Target: Damage-inducible protein DinB

Target sequence: MANSEREMWLQTREMELQTTVRVLKAVPTHRLDYRPHEKSRSVKELAWVFASEEGFLNMIINGKIEMDQLGAPPQIPETMDAIIAGLESSFKASNDRVRTMSDDGFNAMMDFFTAPGQMGKMRKGDLLWMMVMDHVHHRGQMSVYLRLVGGKVPSIYGPTADEPWM

Starting binder: MSSPDSSSPEGYQVAMMFMGYIKGLQEVVYLARSEGNKEDEEKAQQYLRAIFDPDFRGGKSFEELIKEVEEFLSFF

Structure prediction before any mutation:
């Protein structure tokens, strides 16, 4: 029997987390404060984006974007190990909520912008997939940071110069 | 699970655009706080509020608000 879209989303999330953790572990621990540009996030700030975005994702799961929590300051852990632990914990919590959701719940409509200045109805599943795309985008950014700070770029979707297949 | 919902392609594109504005402004809040830049932090928070609540737009049209948001974000 084919997996439901919700089950495929969960499978994708679990696979992408494992890949992201491998990328984060490749960061030299003495380079967490490095910025490629004054307007860019530091390595530490970019790494924490993966965990902090789970807050927005949880609002999508709730079915409502809560304005009073938008822009709330993240507490960025001081070490990469703590960042990874926080990311893993946040991903597990979000994924457990989606796992206990029905497939009808995954397809439920919620308010979001569908026209300029106008709230319409968007399917939760569509917004949840947008968050996966954003996660992958930021991981691509992190891979560039790895080259800049002297880290090795791990295999994400295939061999790299640093991790050829055996 | 069933097929994707019946939202129009235009509605989907708008949702992606606003997700981008909201997330971009939230990132400016985080960056401004880490740098102690109160002016940018407050401005980003004000734009976030105004996007969701017409009462906080100060009489600006939504189009005028989004023009300001895009200009503001272009510096980041």
């Amino acid at each position: 029997m084919a997996n439901s879209e919700r089950e495929m989303w969960l499978q994708t999330r679990e696979m992408e987390l494992q890949t992201t953790v491998r990328v984060l572990k490749a960061v030299p621990t003495h380079r967490l404060d490095y910025r490629p540009h004054e307007k860019s996030r530091s390595v530490k700030e970019l790494a924490w984006v993966f965990a902090s975005e789970e807050g927005f994702l949880n609002m999508i799961i709730n079915g409502k974007i809560e304005m009073d929590q938008l822009g709330a300051p993240p507490q960025i852990p001081e070490t990469m190990d703590a960042i990874i632990a926080g990311l893993e914990s946040s991903f597990k919590a979000s994924n457990d909520r989606v796992r206990t959701m029905s497939d009808d719940g995954f397809n439920a409509m919620m308010d979001f912008f569908t026209a300029p200045g106008q709230m319409g109805k968007m399917r939760k599943g569509d917004l949840l997939w947008m968050m996966v795309m954003d996660h992958v985008h930021h991981r691509g950014q992190m891979s560039v940071y790895l080259r800049l700070v002297g880290g090795k770029v791990p295999s994400i979707y295939g061999p790299t110069a640093d991790e050829p297949w055996m | 699970m069933s097929s994707p919902d019946s939202s129009s392609p235009e509605g989907y594109q708008v949702a992606m655009m606003f997700m981008g504005y909201i997330k971009g402004l939230q990132e400016v809040v985080y960056l401004a706080r880490s740098e102690g830049n109160k002016e940018d932090e407050e401005k980003a928070q004000q734009y976030l509020r105004a996007i969701f609540d017409p009462d906080f737009r100060g009489g600006k049209s939504f189009e005028e608000l989004i023009k300001e948001v895009e200009e503001f974000l272009s510096f980041f």

All structures and binding outcomes here were computed, and none was measured experimentally.

## Design 1

P4L+M16Q changed a binder loop proline with no stable target contact and a helix 1 methionine lying against target M130. Predicted binding was unchanged, and the starting sequence remained the working design. L4 made a backbone hydrogen bond to target T114, while Q16 still met M130, suggesting that this contact did not require methionine.

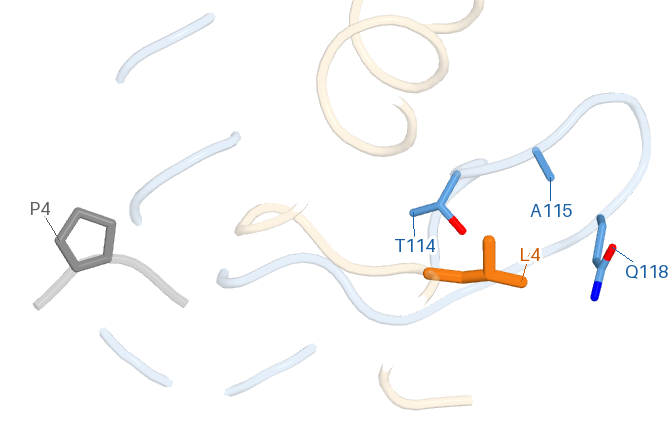
P4L near target T114, A115 and Q118, with the old binder overlaid on the new pose (old side chain gray, new orange, target residues blue). Dashes in these pictures mark polar contacts in a single prediction; the discussion ignores those that don't recur across predictions.

## Design 2

Y30V+E35R altered helix 1, where the tyrosine rested on target A72 and P73 and the glutamate had no lasting partner. Computed binding went up sharply, and this became the working design. V30 fitted against target P73 and I76. Binder R35, although near the target's own R35, formed a salt bridge with target E45 and a hydrogen bond to the S40 backbone. Binder Q26 also gained a hydrogen bond to the target L70 backbone. The smaller side chain may have let the helix settle while arginine anchored it, but neither mutation was tested alone.

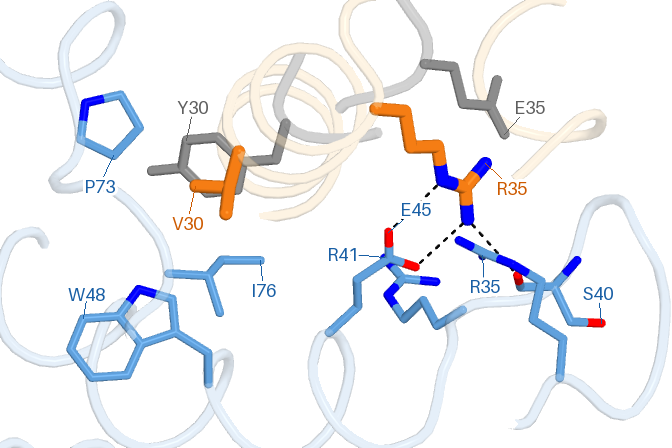
Y30V+E35R with target R35, S40, R41, E45, W48, P73 and I76.

## Design 3

M16R+R49F replaced the methionine on target M130 and a helix 2 arginine that only grazed target M67. The pair was predicted to improve binding and was carried forward. R16 kept the M130 contact, while F49 and binder D53 now packed against M67. An aromatic ring plausibly suited that nonpolar side chain better than a charge did, although R16 may have contributed.

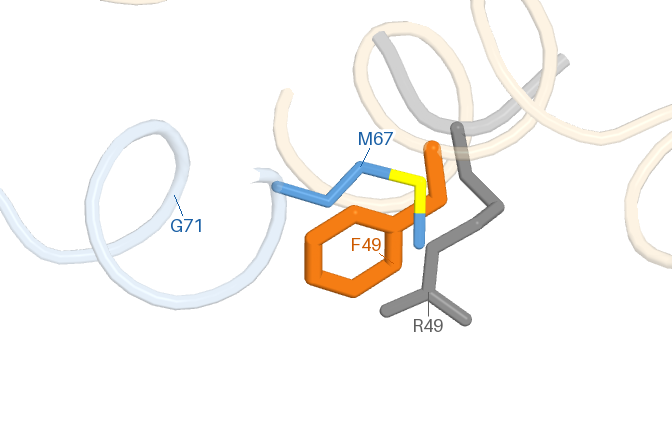
R49F with target M67 and G71.

## Design 4

D5K+S6W+Y12H+A15E spanned the N-terminal loop and helix 1. D5 had brushed target T114, K121 and M122, and S6 had touched M122 and shared a backbone hydrogen bond with K121. Y12 had rested on target D126 and M130, and A15 beside F112 and M122. Predicted binding was greatly reduced, so the mutations were dropped. Both loop positions lost their contacts. H12 hydrogen-bonded to target D126, but E15 placed a charge among target F112, T114 and M122, where shedding water was probably costly.

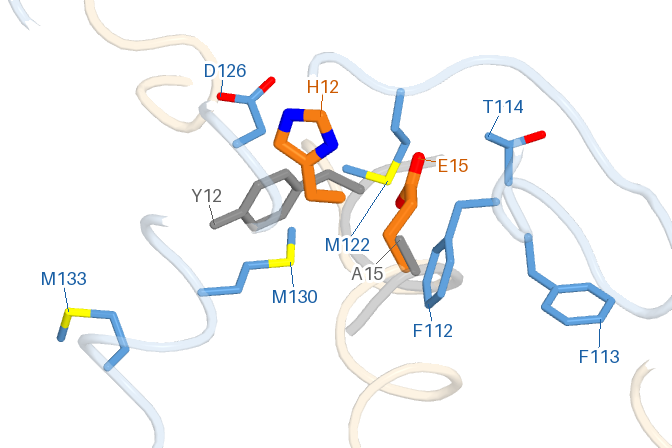
A15E+Y12H with target F112, F113, T114, M122, D126, M130 and M133.

## Design 5

G11A+K23L+L31I+F76L included a helix 1 lysine that touched target F56 and M131 and formed salt bridges with E53 and D134. G11 had skimmed target F113, T114 and M122, L31 had met E45, and the terminal F76 had grazed K39 and R41. This variant was more likely to bind, by the model, and became the working design. L23 kept all four neighbors without the salt bridges, so nonpolar packing may have mattered more there than charge pairing. A11 settled against target T114 and may also have steadied the helix, while I31 and L76 changed little.

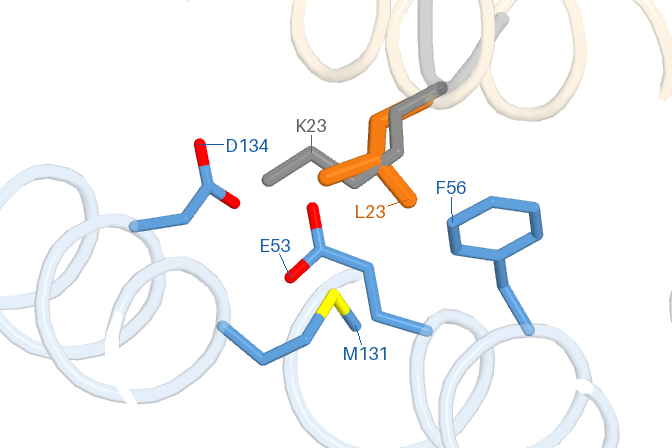
K23L with target E53, F56, M131 and D134.

## Design 6

R35K+L48K+F56G+F75Y replaced the arginine linked to target S40 and E45, along with binder residues resting on target L70, M67 and K39, respectively. Computed binding went down steeply, and the set was rejected. K35 lost both polar links yet stayed near the positive target R35, suggesting that charge alone could not replace arginine's reach and hydrogen bonding. K48 brought a charge against target M67 and L70, G56 lost contact, and Y75 only brushed K39.

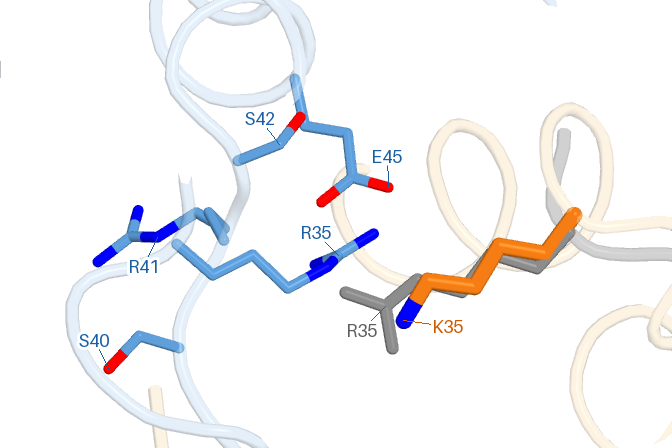
R35K with target R35, S40, R41, S42 and E45.

## Design 7

A15I+R16M changed the alanine beside target F112, M122 and M130 and the adjacent arginine on M130. Predicted binding was reduced, and neither mutation was kept. Both new residues retained the same partners, but binder Q26 and Q45 lost their hydrogen bonds to the backbones of target L70 and G71. The branched isoleucine may have shifted the helix, though reverting position 16 could also have mattered.

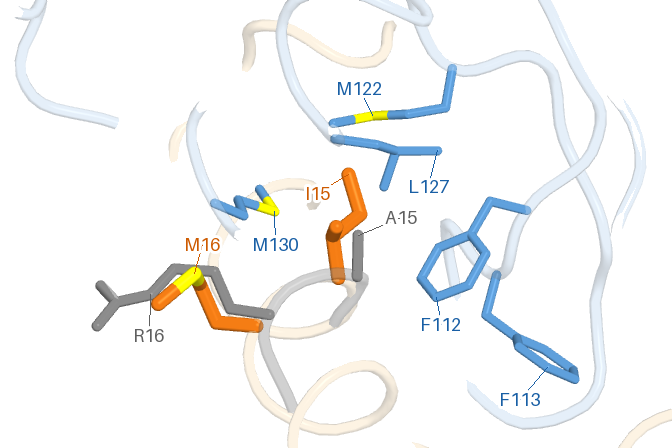
A15I+R16M with target F112, F113, M122, L127 and M130.

## Design 8

A15P+I51P replaced the same alanine and a helix 2 isoleucine lying on target F113. The variant was far less likely to bind, by the model, and was discarded. P15 met target F112, T114 and M122 but no longer M130, while P51 still touched F113. Proline lacks the amide hydrogen that a helix needs, so distortion of either helix was a likely cause.

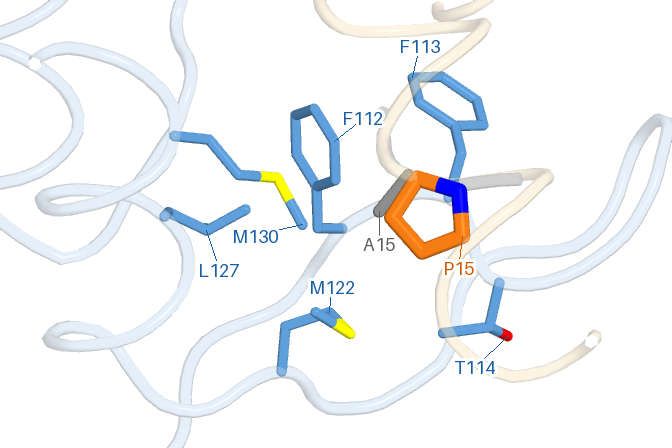
A15P with target F112, F113, T114, M122, L127 and M130.

## Design 9

E27D+R33Y+F56W+L76F shortened a helix 1 glutamate that touched target V49 and formed a salt bridge with R41. The other three residues had met target Q75, M67 and, faintly, K39. The combination was predicted to impair binding and was not retained. D27 kept the salt bridge but lay near target E53, probably adding repulsion. Y33 spread across target P73, P74 and Q75, whereas W56 left M67 and F76 made only glancing contacts.

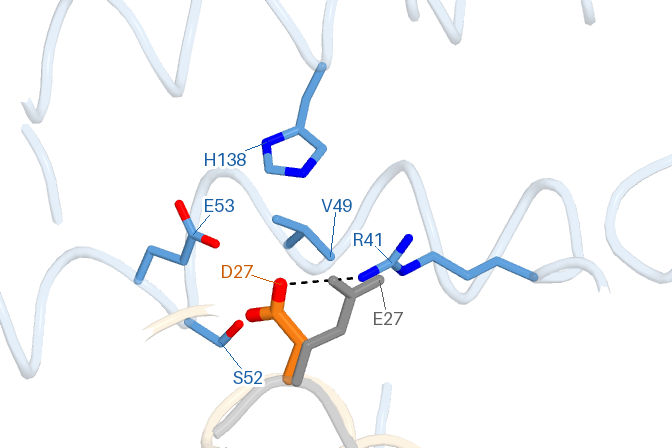
E27D with target R41, V49, S52, E53 and H138.

## Design 10

A15W+Q26Y enlarged the alanine beside target F112, M122 and M130 and the glutamine bonded to the L70 backbone. Computed binding went down markedly, leaving the working design in place. W15 additionally reached target D126 and L127, but binder Y12 lost D126 and M130, as though crowded out. Y26 touched target L70 and hydrogen-bonded to the S52 backbone instead. The added bulk probably disturbed the existing fit.

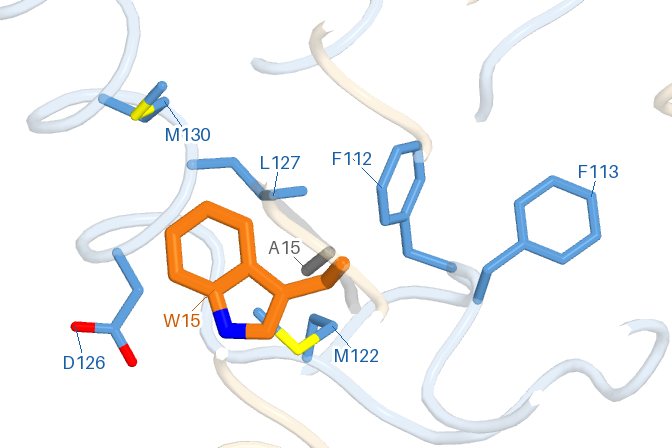
A15W with target F112, F113, M122, D126, L127 and M130.

## Design 11

I31L+I51F+F62E+L76Y changed residues touching target E45, F113, the P116–G117 loop and, lightly, K39. Predicted binding stayed level, and the mutations were not adopted. L31 kept E45, F51 only skimmed F113, and Y76 had no stable partner. On helix 3, E62 traded packing for a hydrogen bond to the target G117 backbone. These positions appeared tolerant, unless gains and losses had canceled.

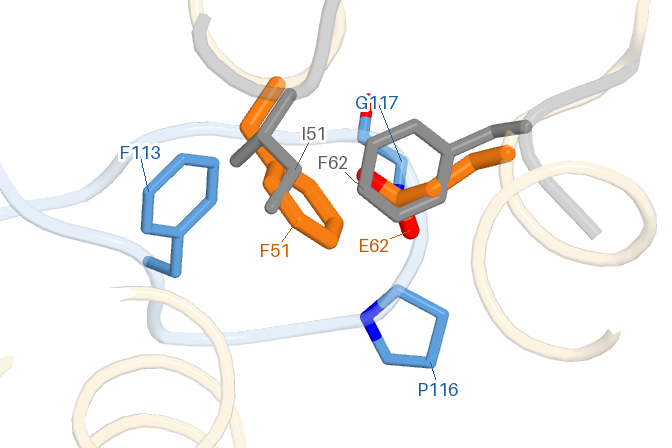
F62E+I51F with target F113, P116 and G117.

## Design 12

E27K+L48I+F56Y+F62S reversed the charge paired with target R41 and altered residues resting on target L70, M67 and P116–G117. The design was less likely to bind, by the model, and was set aside. K27 found a salt bridge with target E53 but faced the positive R41, possibly a poor exchange. I48 met target M67 and L70, while Y56 and S62 kept only faint contacts.

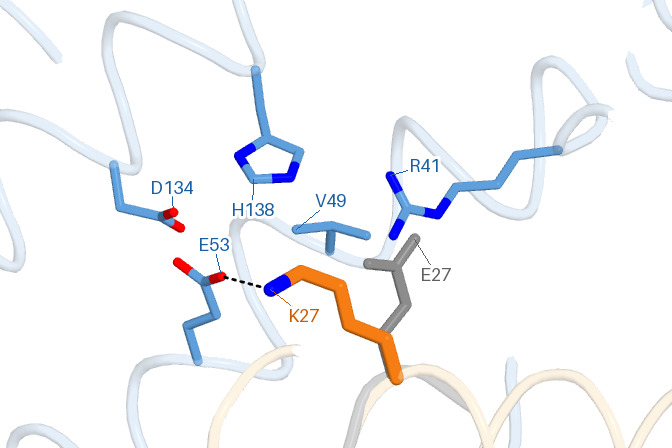
E27K with target R41, V49, E53, D134 and H138.

## Design 13

P4E+S6W+L23F+V29I involved two loop residues with little or no target contact, the leucine among target E53, F56, M131 and D134, and a valine on target P73. Predicted binding was reduced, so the working design stood. E4 found no partner, W6 met target R123, and I29 added G71. F23 lost target D134, and binder R35 lost its hydrogen bond to S40. The rigid ring may have displaced helix 1, but its effect was not isolated.

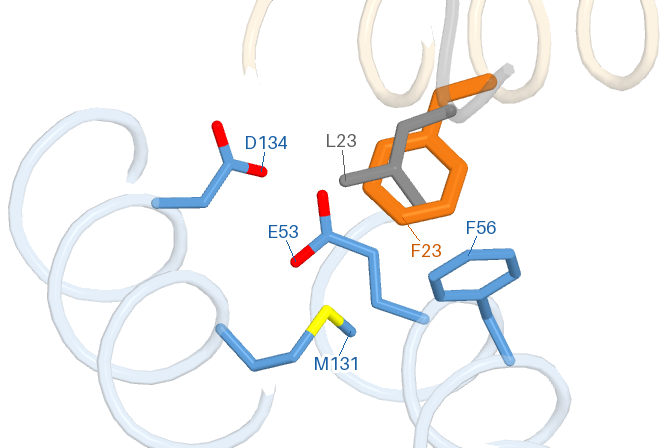
L23F with target E53, F56, M131 and D134.

## Design 14

S6G+V30A trimmed a serine loosely near target M109, K121–R123 and D126, and the valine on P73 and I76. Computed binding held steady, and neither mutation was carried forward. G6 remained marginal and A30 kept both partners, suggesting that a small side chain sufficed there.

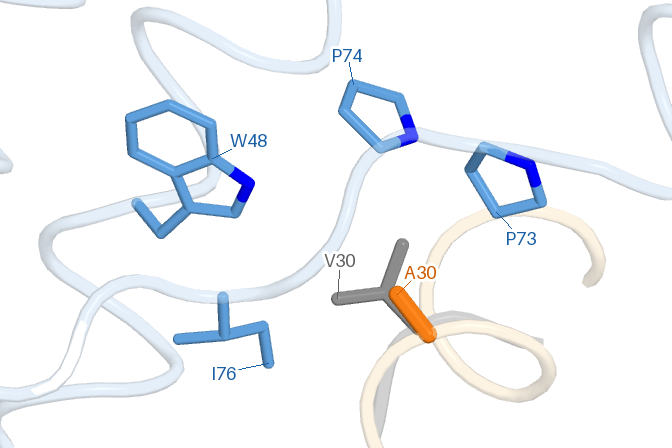
V30A with target W48, P73, P74 and I76.

## Design 15

D53K+F56Y+F62I+L76A changed two binder loop residues on target M67, the phenylalanine on P116 and G117, and the leucine grazing K39. Predicted binding was unchanged, and the set was not kept. I62 preserved its packing, while K53, Y56 and A76 had no stable contacts. Binder Q26 also lost its hydrogen bond to target L70. These interactions seemed dispensable, although new contacts from binder V14 and F18 to target P116 may have compensated.

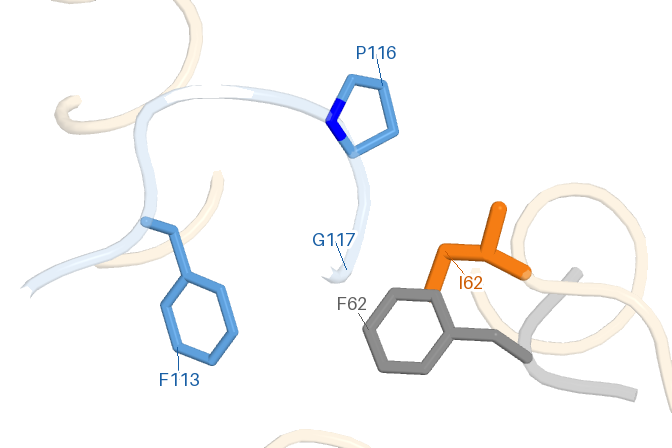
F62I with target F113, P116 and G117.

## What the predictions favor

Design 5 was the best overall, combining G11A+M16R+K23L+Y30V+L31I+E35R+R49F+F76L. Its predicted binding was greatly improved over the start, and its interface was modeled with confidence.

Final binder: MSSPDSSSPEAYQVARMFMGYILGLQEVVVIARSRGNKEDEEKAQQYLFAIFDPDFRGGKSFEELIKEVEEFLSFL

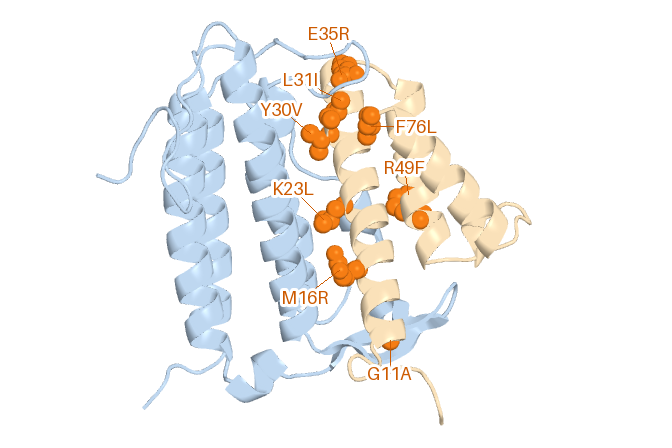
The final complex, with the target pale blue, the binder pale orange and side chains differing from the start as orange spheres.

Because mutations came in groups, preferences at single positions remain inferences. The predictions favor a largely nonpolar helix 1 face, with alanine at 11 and 15 beside target T114, F112 and M122, and M19, I22 and L23 around target F56. They favor a small residue at 30 against target P73 and I76, and hydrophobic L48, F49 and F52 from helix 2 over target M67 and L70. The preferred charged anchors are glutamate at 27 for target R41 and arginine at 35 for target E45 and the S40 backbone.

The predictions argue against bulk or charge at binder position 15, proline within the helices, aromatic rings at 23 and 26, aspartate or lysine at 27, and lysine at 35 or 48. Positions 31, 53, 62 and 76 appear more forgiving.